# Side chains at the interface of a minibinder and a BlaI/MecI/CopY regulator

The target was a BlaI/MecI/CopY family transcriptional regulator from Actinomycetes.

Target sequence: MSRRRLGQLEAEVLAVLAGAGGFLSPQEICDRLDGEPAYTTINTILFRLLDKQMVERTKHGRAYTYRLTADESGLAAERMFGHLRLAHDPSAVLSQFVHGLSPHEEAALRALLEDPGGET

Starting binder sequence: SGLIGALRVLSEQNPDFRDALKFVLRYRAAQAAGGRVSPARIRRAKRDAERALAPFVAHLRRNQ

Folding the sequences together gives this model.
Amino acid sequence: MSRRRLGQLEAEVLAVLAGAGGFLSPQEICDRLDGEPAYTTINTILFRLLDKQMVERTKHGRAYTYRLTADESGLAAERMFGHLRLAHDPSAVLSQFVHGLSPHEEAALRALLEDPGGET
Amino acid sequence: SGLIGALRVLSEQNPDFRDALKFVLRYRAAQAAGGRVSPARIRRAKRDAERALAPFVAHLRRNQ
Repeated sequence: MSRRRLGQLEAEVLAVLAGAGGFLSPQEICDRLDGEPAYTTINTILFRLLDKQMVERTKHGRAYTYRLTADESGLAAERMFGHLRLAHDPSAVLSQFVHGLSPHEEAALRALLEDPGGET
Repeated sequence: SGLIGALRVLSEQNPDFRDALKFVLRYRAAQAAGGRVSPARIRRAKRDAERALAPFVAHLRRNQ
């Protein structure tokens, strides 16, 4: 069985956190990833991301939970606004953004949209 | 990377965008079904997404 490269797993962790929008424990991150990556590997990745200031953490009980920094998500949202505002066919542009999502990112997006607060 | 975060922020701040994104996902699902879904149904799903997104985009263009 081939192992996922560390850089690929790091990108998947970022995608899981982006889709959640809130804080997740390392175990919650593991549970949302394919291939059952080792808990210690996820912790190593989270320490690297924390050191790079790409995630932030807060203590919940005896453990930390993690989320993406707000600046990164906010800047990406601003860029997307620009594309949608100027597009001749905004739904086609949005579809292209969604098409570019990995399977993990798309699943995270679907989970986001199923929030009971968003139901009519 | 930052793409899913952008979609989250936009959805939280803009209910019209959140609703439109649901229709865009339905359109993507119809496209992914391939020959199991008629071309007419795919075109309808696209039109539904366009219609849902139009109020949000119109708002952006008026208020820049």

All structures and binding outcomes described here were predicted by computation, and none was measured.

## The binder's helices and C-terminal tail

Trial 1 made Arg28→Lys + His59→Trp in the starting binder. Arg28, on helix 2, lay against target Val98 and hydrogen-bonded to target His99, while His59, on helix 3, had no steady partner. With both mutations introduced, the predicted verdict was improved binding, and this variant became the parent sequence.

Lys28 formed a salt bridge with target Glu106 and hydrogen bonds to the target backbone at Val98 and Leu101. Trp59 reached target Phe81. Either the polar bonds or the aromatic contact could have helped, and the trial did not separate them.

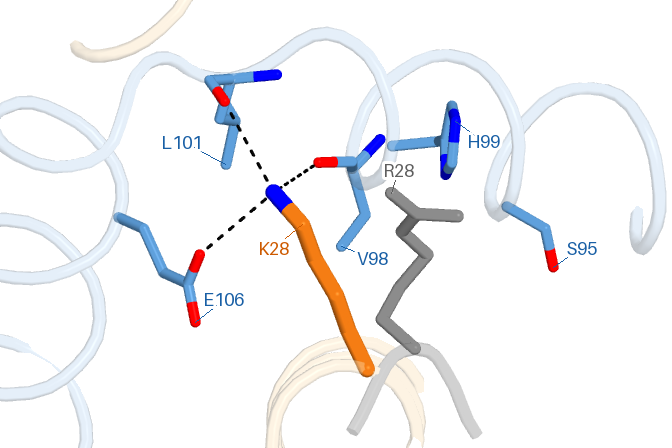
Binder Arg28→Lys, with the old side chain in gray, the new one in orange, and target residues including Val98, His99, Leu101 and Glu106 in blue. Only one of the repeated predictions is pictured each time, with dashes for its possible hydrogen bonds; the text counts only contacts that most of the models share.

Trial 2 made Ile4→Leu + Arg18→Pro. Ile4, on helix 1, touched target Leu101 and Glu105, and Arg18, on helix 2, hydrogen-bonded to the backbone of target Leu113. As for this pair, the binder ended up with far worse predicted binding, and the parent sequence was kept.

Leu4 met target Ala108 and Leu109 instead, Pro18 only grazed Leu113, and binder Lys28 lost its bonds to the target backbone. Proline cannot donate a hydrogen bond and tends to disturb helices, making it a plausible cause, though it was not tested alone.

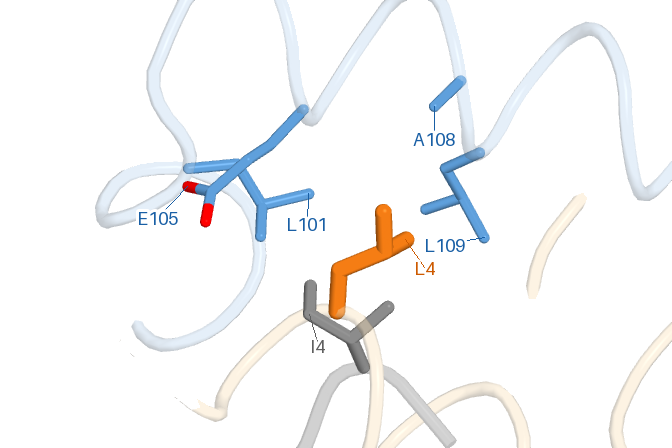
Binder Ile4→Leu with target Leu101, Glu105, Ala108 and Leu109.

Trial 3 made Gln64→Trp in the binder's tail, where glutamine just brushed target Arg85. There was reason to expect weaker binding, so the mutation was dropped. Trp64 spread across target Glu78, Phe81, Gly82 and Arg85, while binder Ala6 lost target Met80. The contacts did not clearly explain the result, but touching more of the target was evidently not enough.

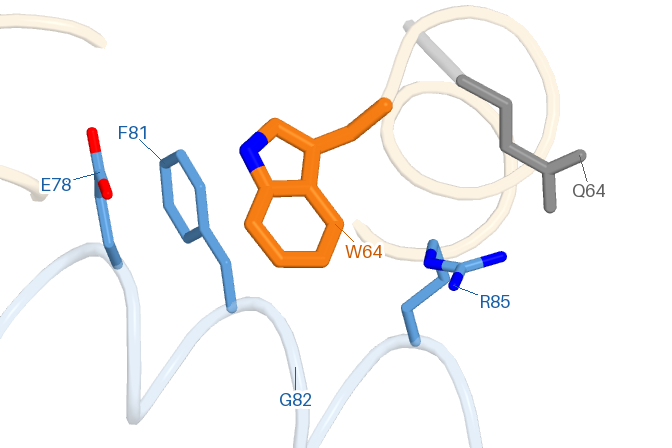
Binder Gln64→Trp with target Glu78, Phe81, Gly82 and Arg85, the old binder overlaid on the new pose.

## The hydrophobic patches around target Leu109 and Phe81

Trial 4 made Leu21→Met on helix 2, where leucine rested against target Leu109 and Leu113. The result to note was that predicted binding went down, and leucine stayed. Met21 kept only the Leu113 contact, suggesting that branched leucine fitted this patch better than a flexible, unbranched chain.

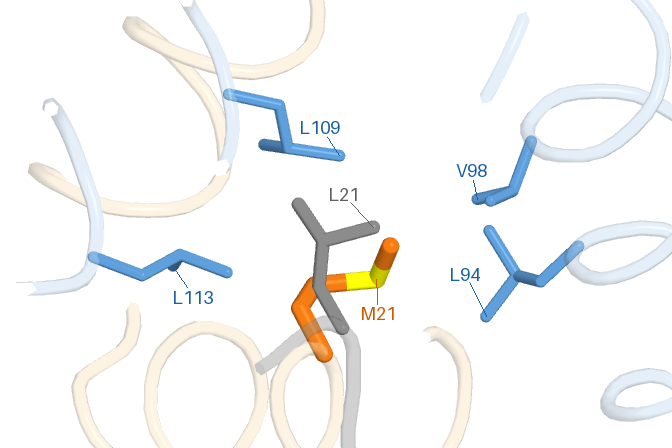
Binder Leu21→Met with target Leu94, Val98, Leu109 and Leu113.

Trial 5 made Leu10→Met on helix 1, where leucine met target Ala77, Met80 and Phe81. Once methionine was introduced, the computed verdict was improvement, and Met10 joined the parent sequence.

Met10 had the same partners, but contacts shifted around it: binder Phe17 and Phe56 now reached target Phe81, and binder Leu60 left it. Methionine's flexibility may have let these rings settle together. The same substitution thus had opposite predicted effects at positions 10 and 21.

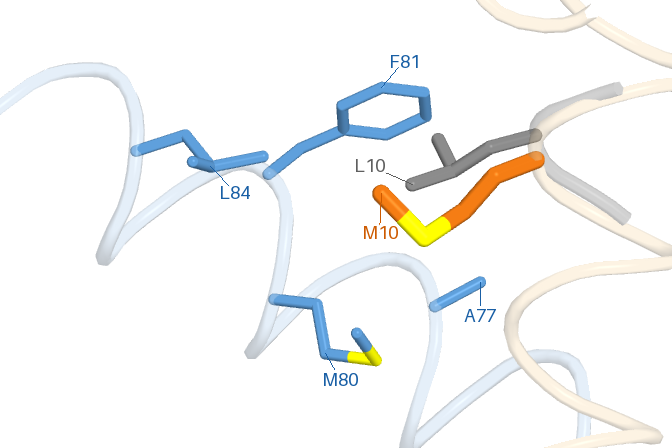
Binder Leu10→Met with target Ala77, Met80, Phe81 and Leu84.

## The target-facing side of helix 2

Trial 6 made Leu21→Tyr + Ala29→Ile. Leu21 contacted target Leu109 and Leu113, and Ala29 scarcely reached target Arg110. As for these mutations, modelled binding ended up far worse, and neither was kept. The variant could not be placed reliably on the target, so its contacts were unknown. A bulky tyrosine with a polar hydroxyl might have suited the leucine patch poorly, but Ile29 could also have contributed.

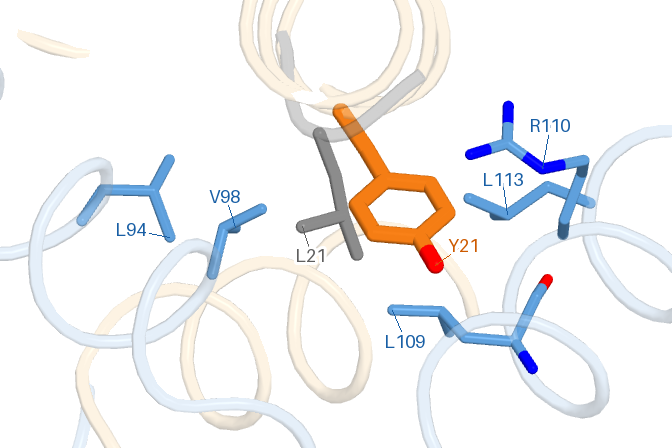
Binder Leu21→Tyr with target Leu94, Val98, Leu109, Arg110 and Leu113, the variant overlaid on the earlier pose.

Trial 7 made Leu25→Glu, replacing a side chain that sat against target Val98, Glu106 and Leu109. There was reason to expect much weaker binding, and the parent sequence stood.

Glu25 formed a salt bridge with target Arg110 and touched target Leu113, but the binder shifted. Its Leu7 lost target Leu109, its Phe17 lost target Phe81, and its Arg18 lost the bond to Leu113. The salt bridge probably could not repay the cost of putting a charge on a largely hydrophobic site beside the acidic Glu106.

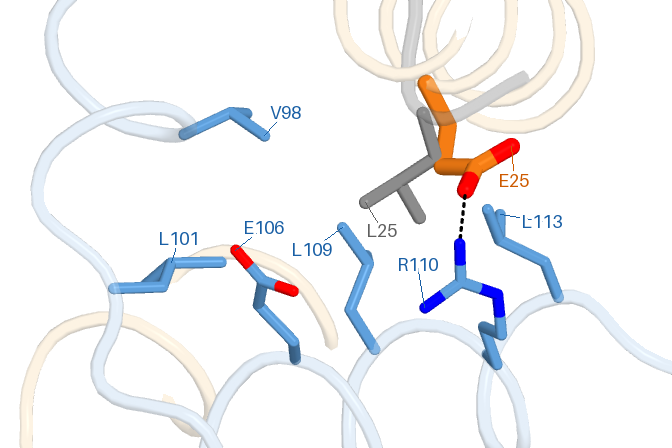
Binder Leu25→Glu with target Val98, Glu106, Leu109, Arg110 and Leu113.

Trial 8 made Lys28→Leu. The lysine paired with target Glu106 and hydrogen-bonded to the backbone of target Val98 and Leu101. The point to note was that predicted binding stayed about level, and Lys28 was retained.

Leu28 gave up those polar bonds but still lay against target Val98, His99 and Glu106. Covering this surface may have mattered more than the bonds, which must compete with water.

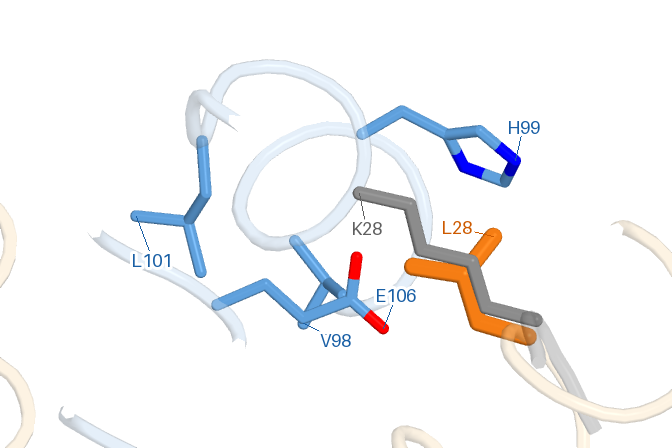
Binder Lys28→Leu with target Val98, His99, Leu101 and Glu106.

## Helix 1 and the binder's N-terminus

Trial 9 made Arg8→Phe on helix 1, where arginine leaned on target Leu112. With phenylalanine introduced, the predicted verdict was impaired binding, so arginine remained. Phe8 still touched Leu112, but binder Lys28 lost its bonds to the target backbone and binder Val24 lost target Ser95. Similar losses had been tolerated in trial 8, so the cause was unclear.

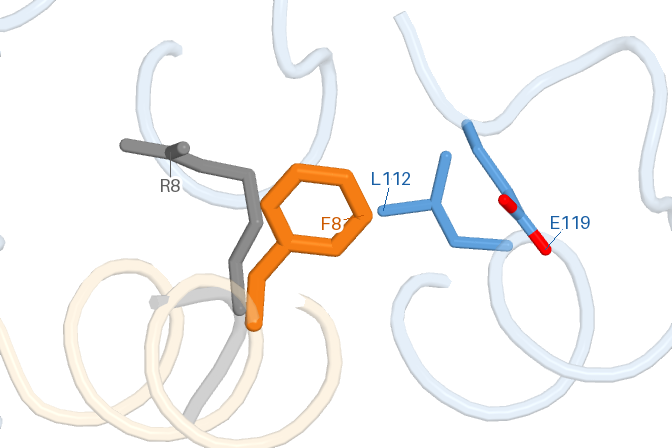
Binder Arg8→Phe with target Leu112 and Glu119, the old binder overlaid on the new pose.

Trial 10 made Ser1→Val at the N-terminus, where serine had no lasting contact with the target. As for this mutation, the binder ended up binding worse in the model, and it was discarded. Val1 reached target Ser73, while binder Val24 again lost target Ser95. Serine often caps the start of a helix, which valine does poorly, but this explanation was only a possibility.

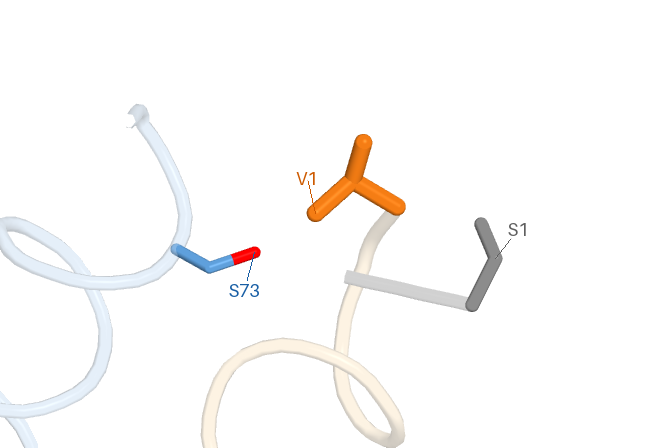
Binder Ser1→Val with target Ser73.

## Around target Leu94

Trial 11 made Val24→Leu on helix 2, where valine touched target Ser95 and Val98. There was reason to expect stronger binding, and Leu24 was carried into the parent sequence.

Leucine kept both partners and added target Leu94, while binder Lys28 gained a hydrogen bond to the backbone of target His99. The longer side chain probably filled hydrophobic space beyond valine's reach, and leucine's greater preference for helices may also have helped.

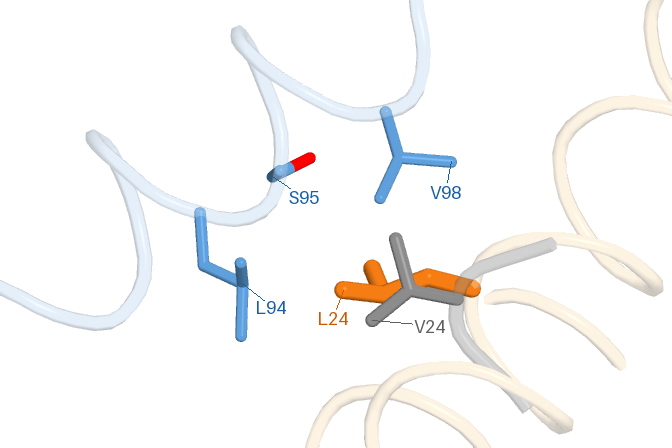
Binder Val24→Leu with target Leu94, Ser95 and Val98.

Trial 12 made Phe56→Met on helix 3, where the ring nestled among target Phe81, Leu84 and Leu94. The result to note was a fall in computed binding, and phenylalanine stayed. Met56 made only a glancing contact with Leu94. A flexible chain may have been a poor substitute for the rigid ring at this site.

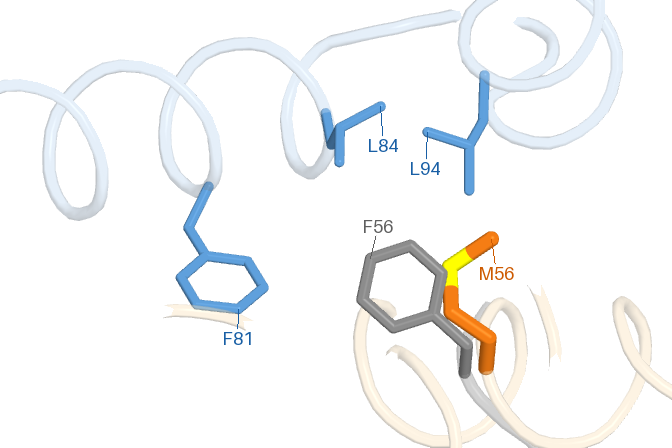
Binder Phe56→Met with target Phe81, Leu84 and Leu94.

## The edge near target His99 and Arg110

Trial 13 made Gln31→Met on helix 2, where glutamine only skimmed target His99. With methionine introduced, the predicted verdict was essentially no change, and the parent sequence was kept. Met31 touched His99 just as faintly, so its hydrophobic chain apparently found little to cover.

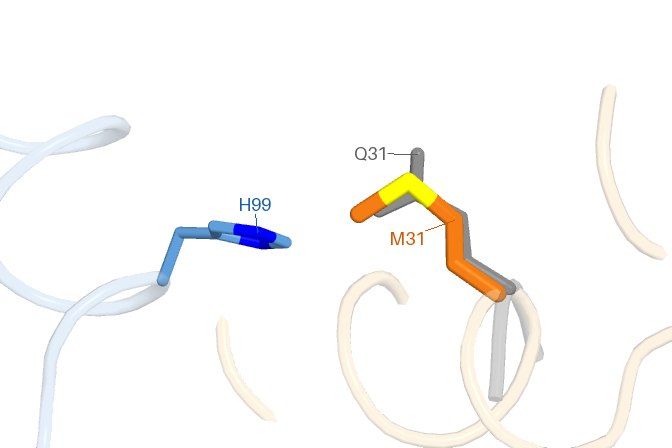
Binder Gln31→Met with target His99.

Trial 14 made Arg26→Glu, reversing the charge at a helix 2 position with no steady target partner. As for this reversal, predicted binding ended up about where it had been, and it was not adopted. Glu26 did form a salt bridge with target Arg110, while binder Leu3 lost target Glu105. An ion pair at the edge of an interface is easily screened by water and may have been worth little.

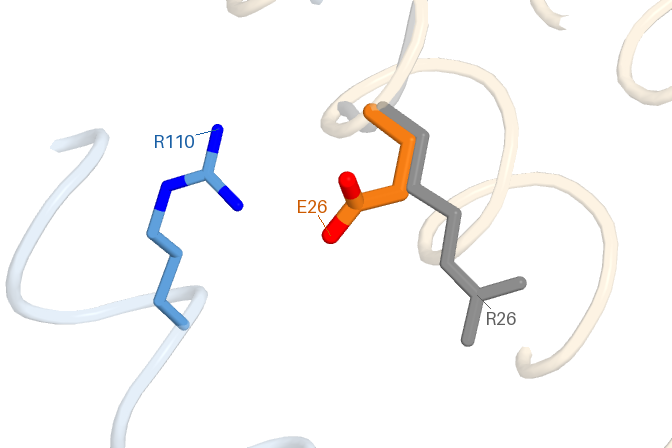
Binder Arg26→Glu with target Arg110.

## The target helix from Ser73 to Arg85

Trial 15 made Ala6→Gln + Gln13→Phe, both on helix 1. Ala6 sat against target Ala76, and Gln13 lightly brushed target Phe81. There was reason to expect weaker binding, and both mutations were left behind.

Gln6 met target Met80, and Phe13 covered target Gly74, Ala77, Glu78 and Phe81. However, binder Leu3 lost Met80, and binder Val9 lost target Ser73 and Gly74. The larger side chains may have displaced existing packing, although neither could be blamed individually.

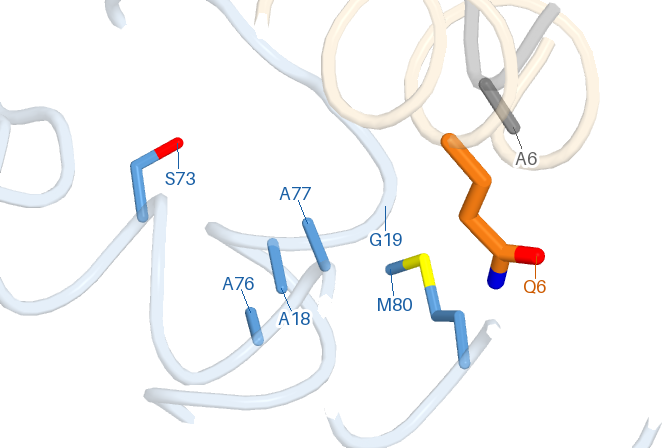
Binder Ala6→Gln with target residues including Ser73, Ala76, Ala77 and Met80.

Trial 16 made Lys22→Arg + Phe56→Leu. Lys22, on helix 2, lay along target Leu113, and Phe56 contacted target Phe81, Leu84 and Leu94. The point to note was that modelled binding held roughly steady, and the parent sequence was unchanged.

Arg22 kept Leu113, Leu56 only grazed Leu94, and binder Trp59 gained target Arg85. Leu56 had shed the same contacts as Met56, so their loss alone could not explain trial 12. Leucine may have suited the binder's own fold better, or Arg22 may have offset a cost.

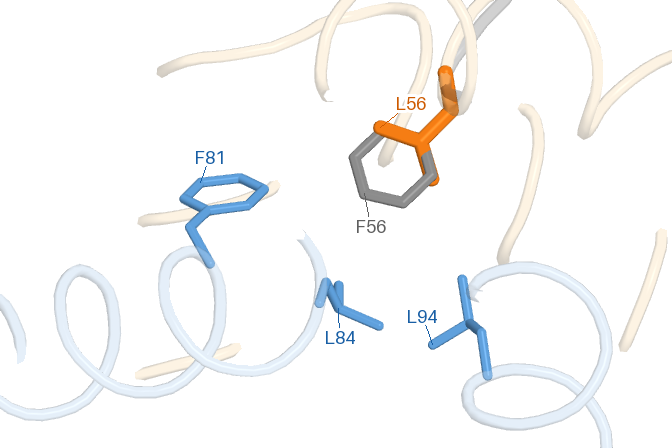
Binder Phe56→Leu with target Phe81, Leu84 and Leu94.

## The far end of helix 2

Trial 17 made Gln31→Lys, again at the glutamine that lightly touched target His99. When this positive charge was introduced, the computed verdict was no appreciable change, and glutamine stayed. Lys31 also just brushed His99, and its charge apparently found no partner.

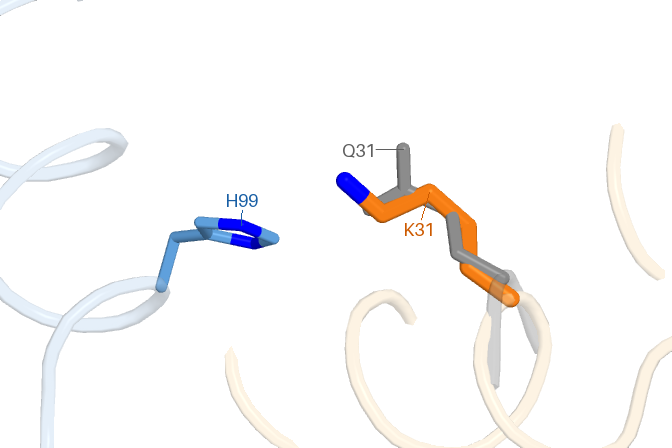
Binder Gln31→Lys with target His99.

Trial 18 made Gln31→Arg + Ala45→Leu. Gln31 had only its faint contact with target His99, and Ala45, on helix 3, had no steady target contact. As for this pair, the binder was predicted to bind about as well as before, and neither mutation was kept. Arg31 still only skimmed His99, and Leu45 gained no target partner, so both probably lay too far out to matter much.

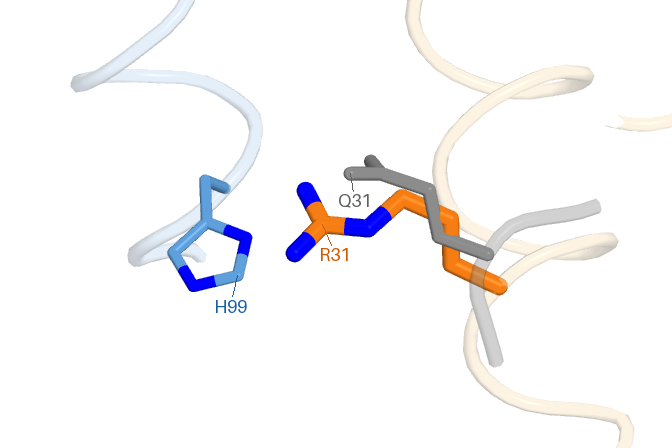
Binder Gln31→Arg with target His99.

## Helix 1 against target Ala77

Trial 19 made Val9→Thr + Met10→Trp. Val9 fitted against target Ser73, Gly74 and Ala77, and Met10 against target Ala77, Met80 and Phe81. There was reason to expect far weaker binding, and the parent sequence was retained.

Thr9 kept only a slight contact with Ser73. Trp10 still met Ala77 and Phe81, but both it and binder Leu3 lost Met80. Threonine's polarity, tryptophan's bulk or both probably spoiled the close fit between the helices.

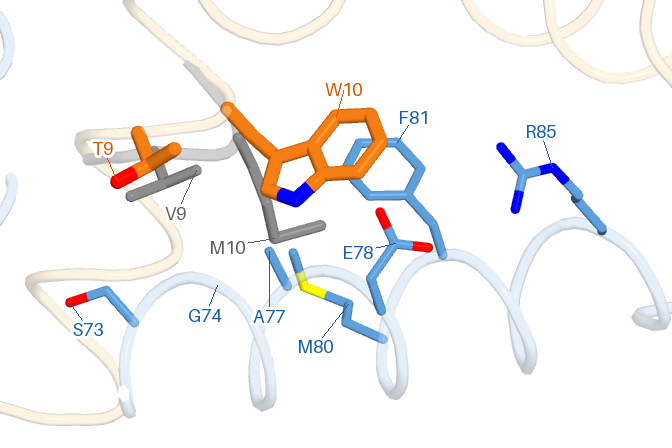
Binder Val9→Thr + Met10→Trp with target residues including Ser73, Gly74, Ala77, Met80 and Phe81.

## The whole interface

The best design was the variant from trial 11, carrying Leu10→Met + Val24→Leu + Arg28→Lys + His59→Trp. Its predicted binding was far better than that of the starting binder, and its interface was modelled with confidence.

Final binder sequence: SGLIGALRVMSEQNPDFRDALKFLLRYKAAQAAGGRVSPARIRRAKRDAERALAPFVAWLRRNQ

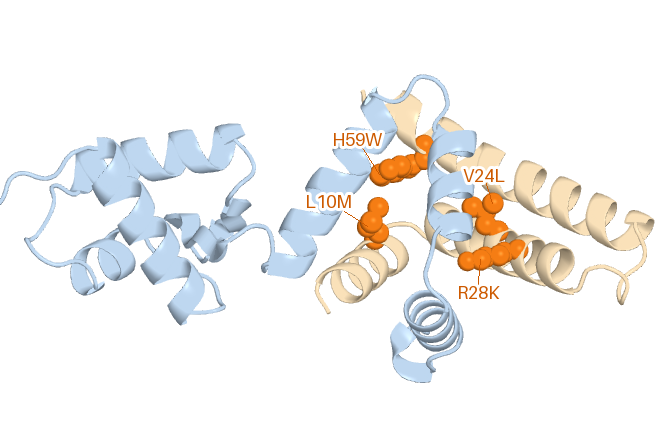
The final complex, with the target in pale blue, the binder in pale orange and the side chains that differ from the start as orange spheres.

The predictions favored a closely fitted, mainly hydrophobic binder face. On helix 1, they favored a small nonpolar Val9 and a flexible Met10 against the target stretch from Ser73 to Phe81. On helix 2, they favored leucines at 21, 24 and 25, which together covered target Leu94, Val98 and Leu109. Binder position 28 accepted either lysine or leucine against target Val98, His99 and Glu106. On helix 3, Phe56 and Trp59 met target Phe81, although Trp59 was never tested alone and Leu56 was tolerated alongside Arg22. Binder positions 26, 31 and 45 seemed indifferent to the mutations tried.

The predictions disfavored a negative charge at binder position 25, methionine at 21 or 56, and the hydrophobic replacements tried for Ser1, Arg8 and Gln64. Paired mutations also cautioned, less specifically, against proline at 18, a polar residue at 9, and added bulk at 6, 10, 13 or 21. Overall, they favored modest adjustments of shape within the existing hydrophobic patches over extra rings or salt bridges at the edges.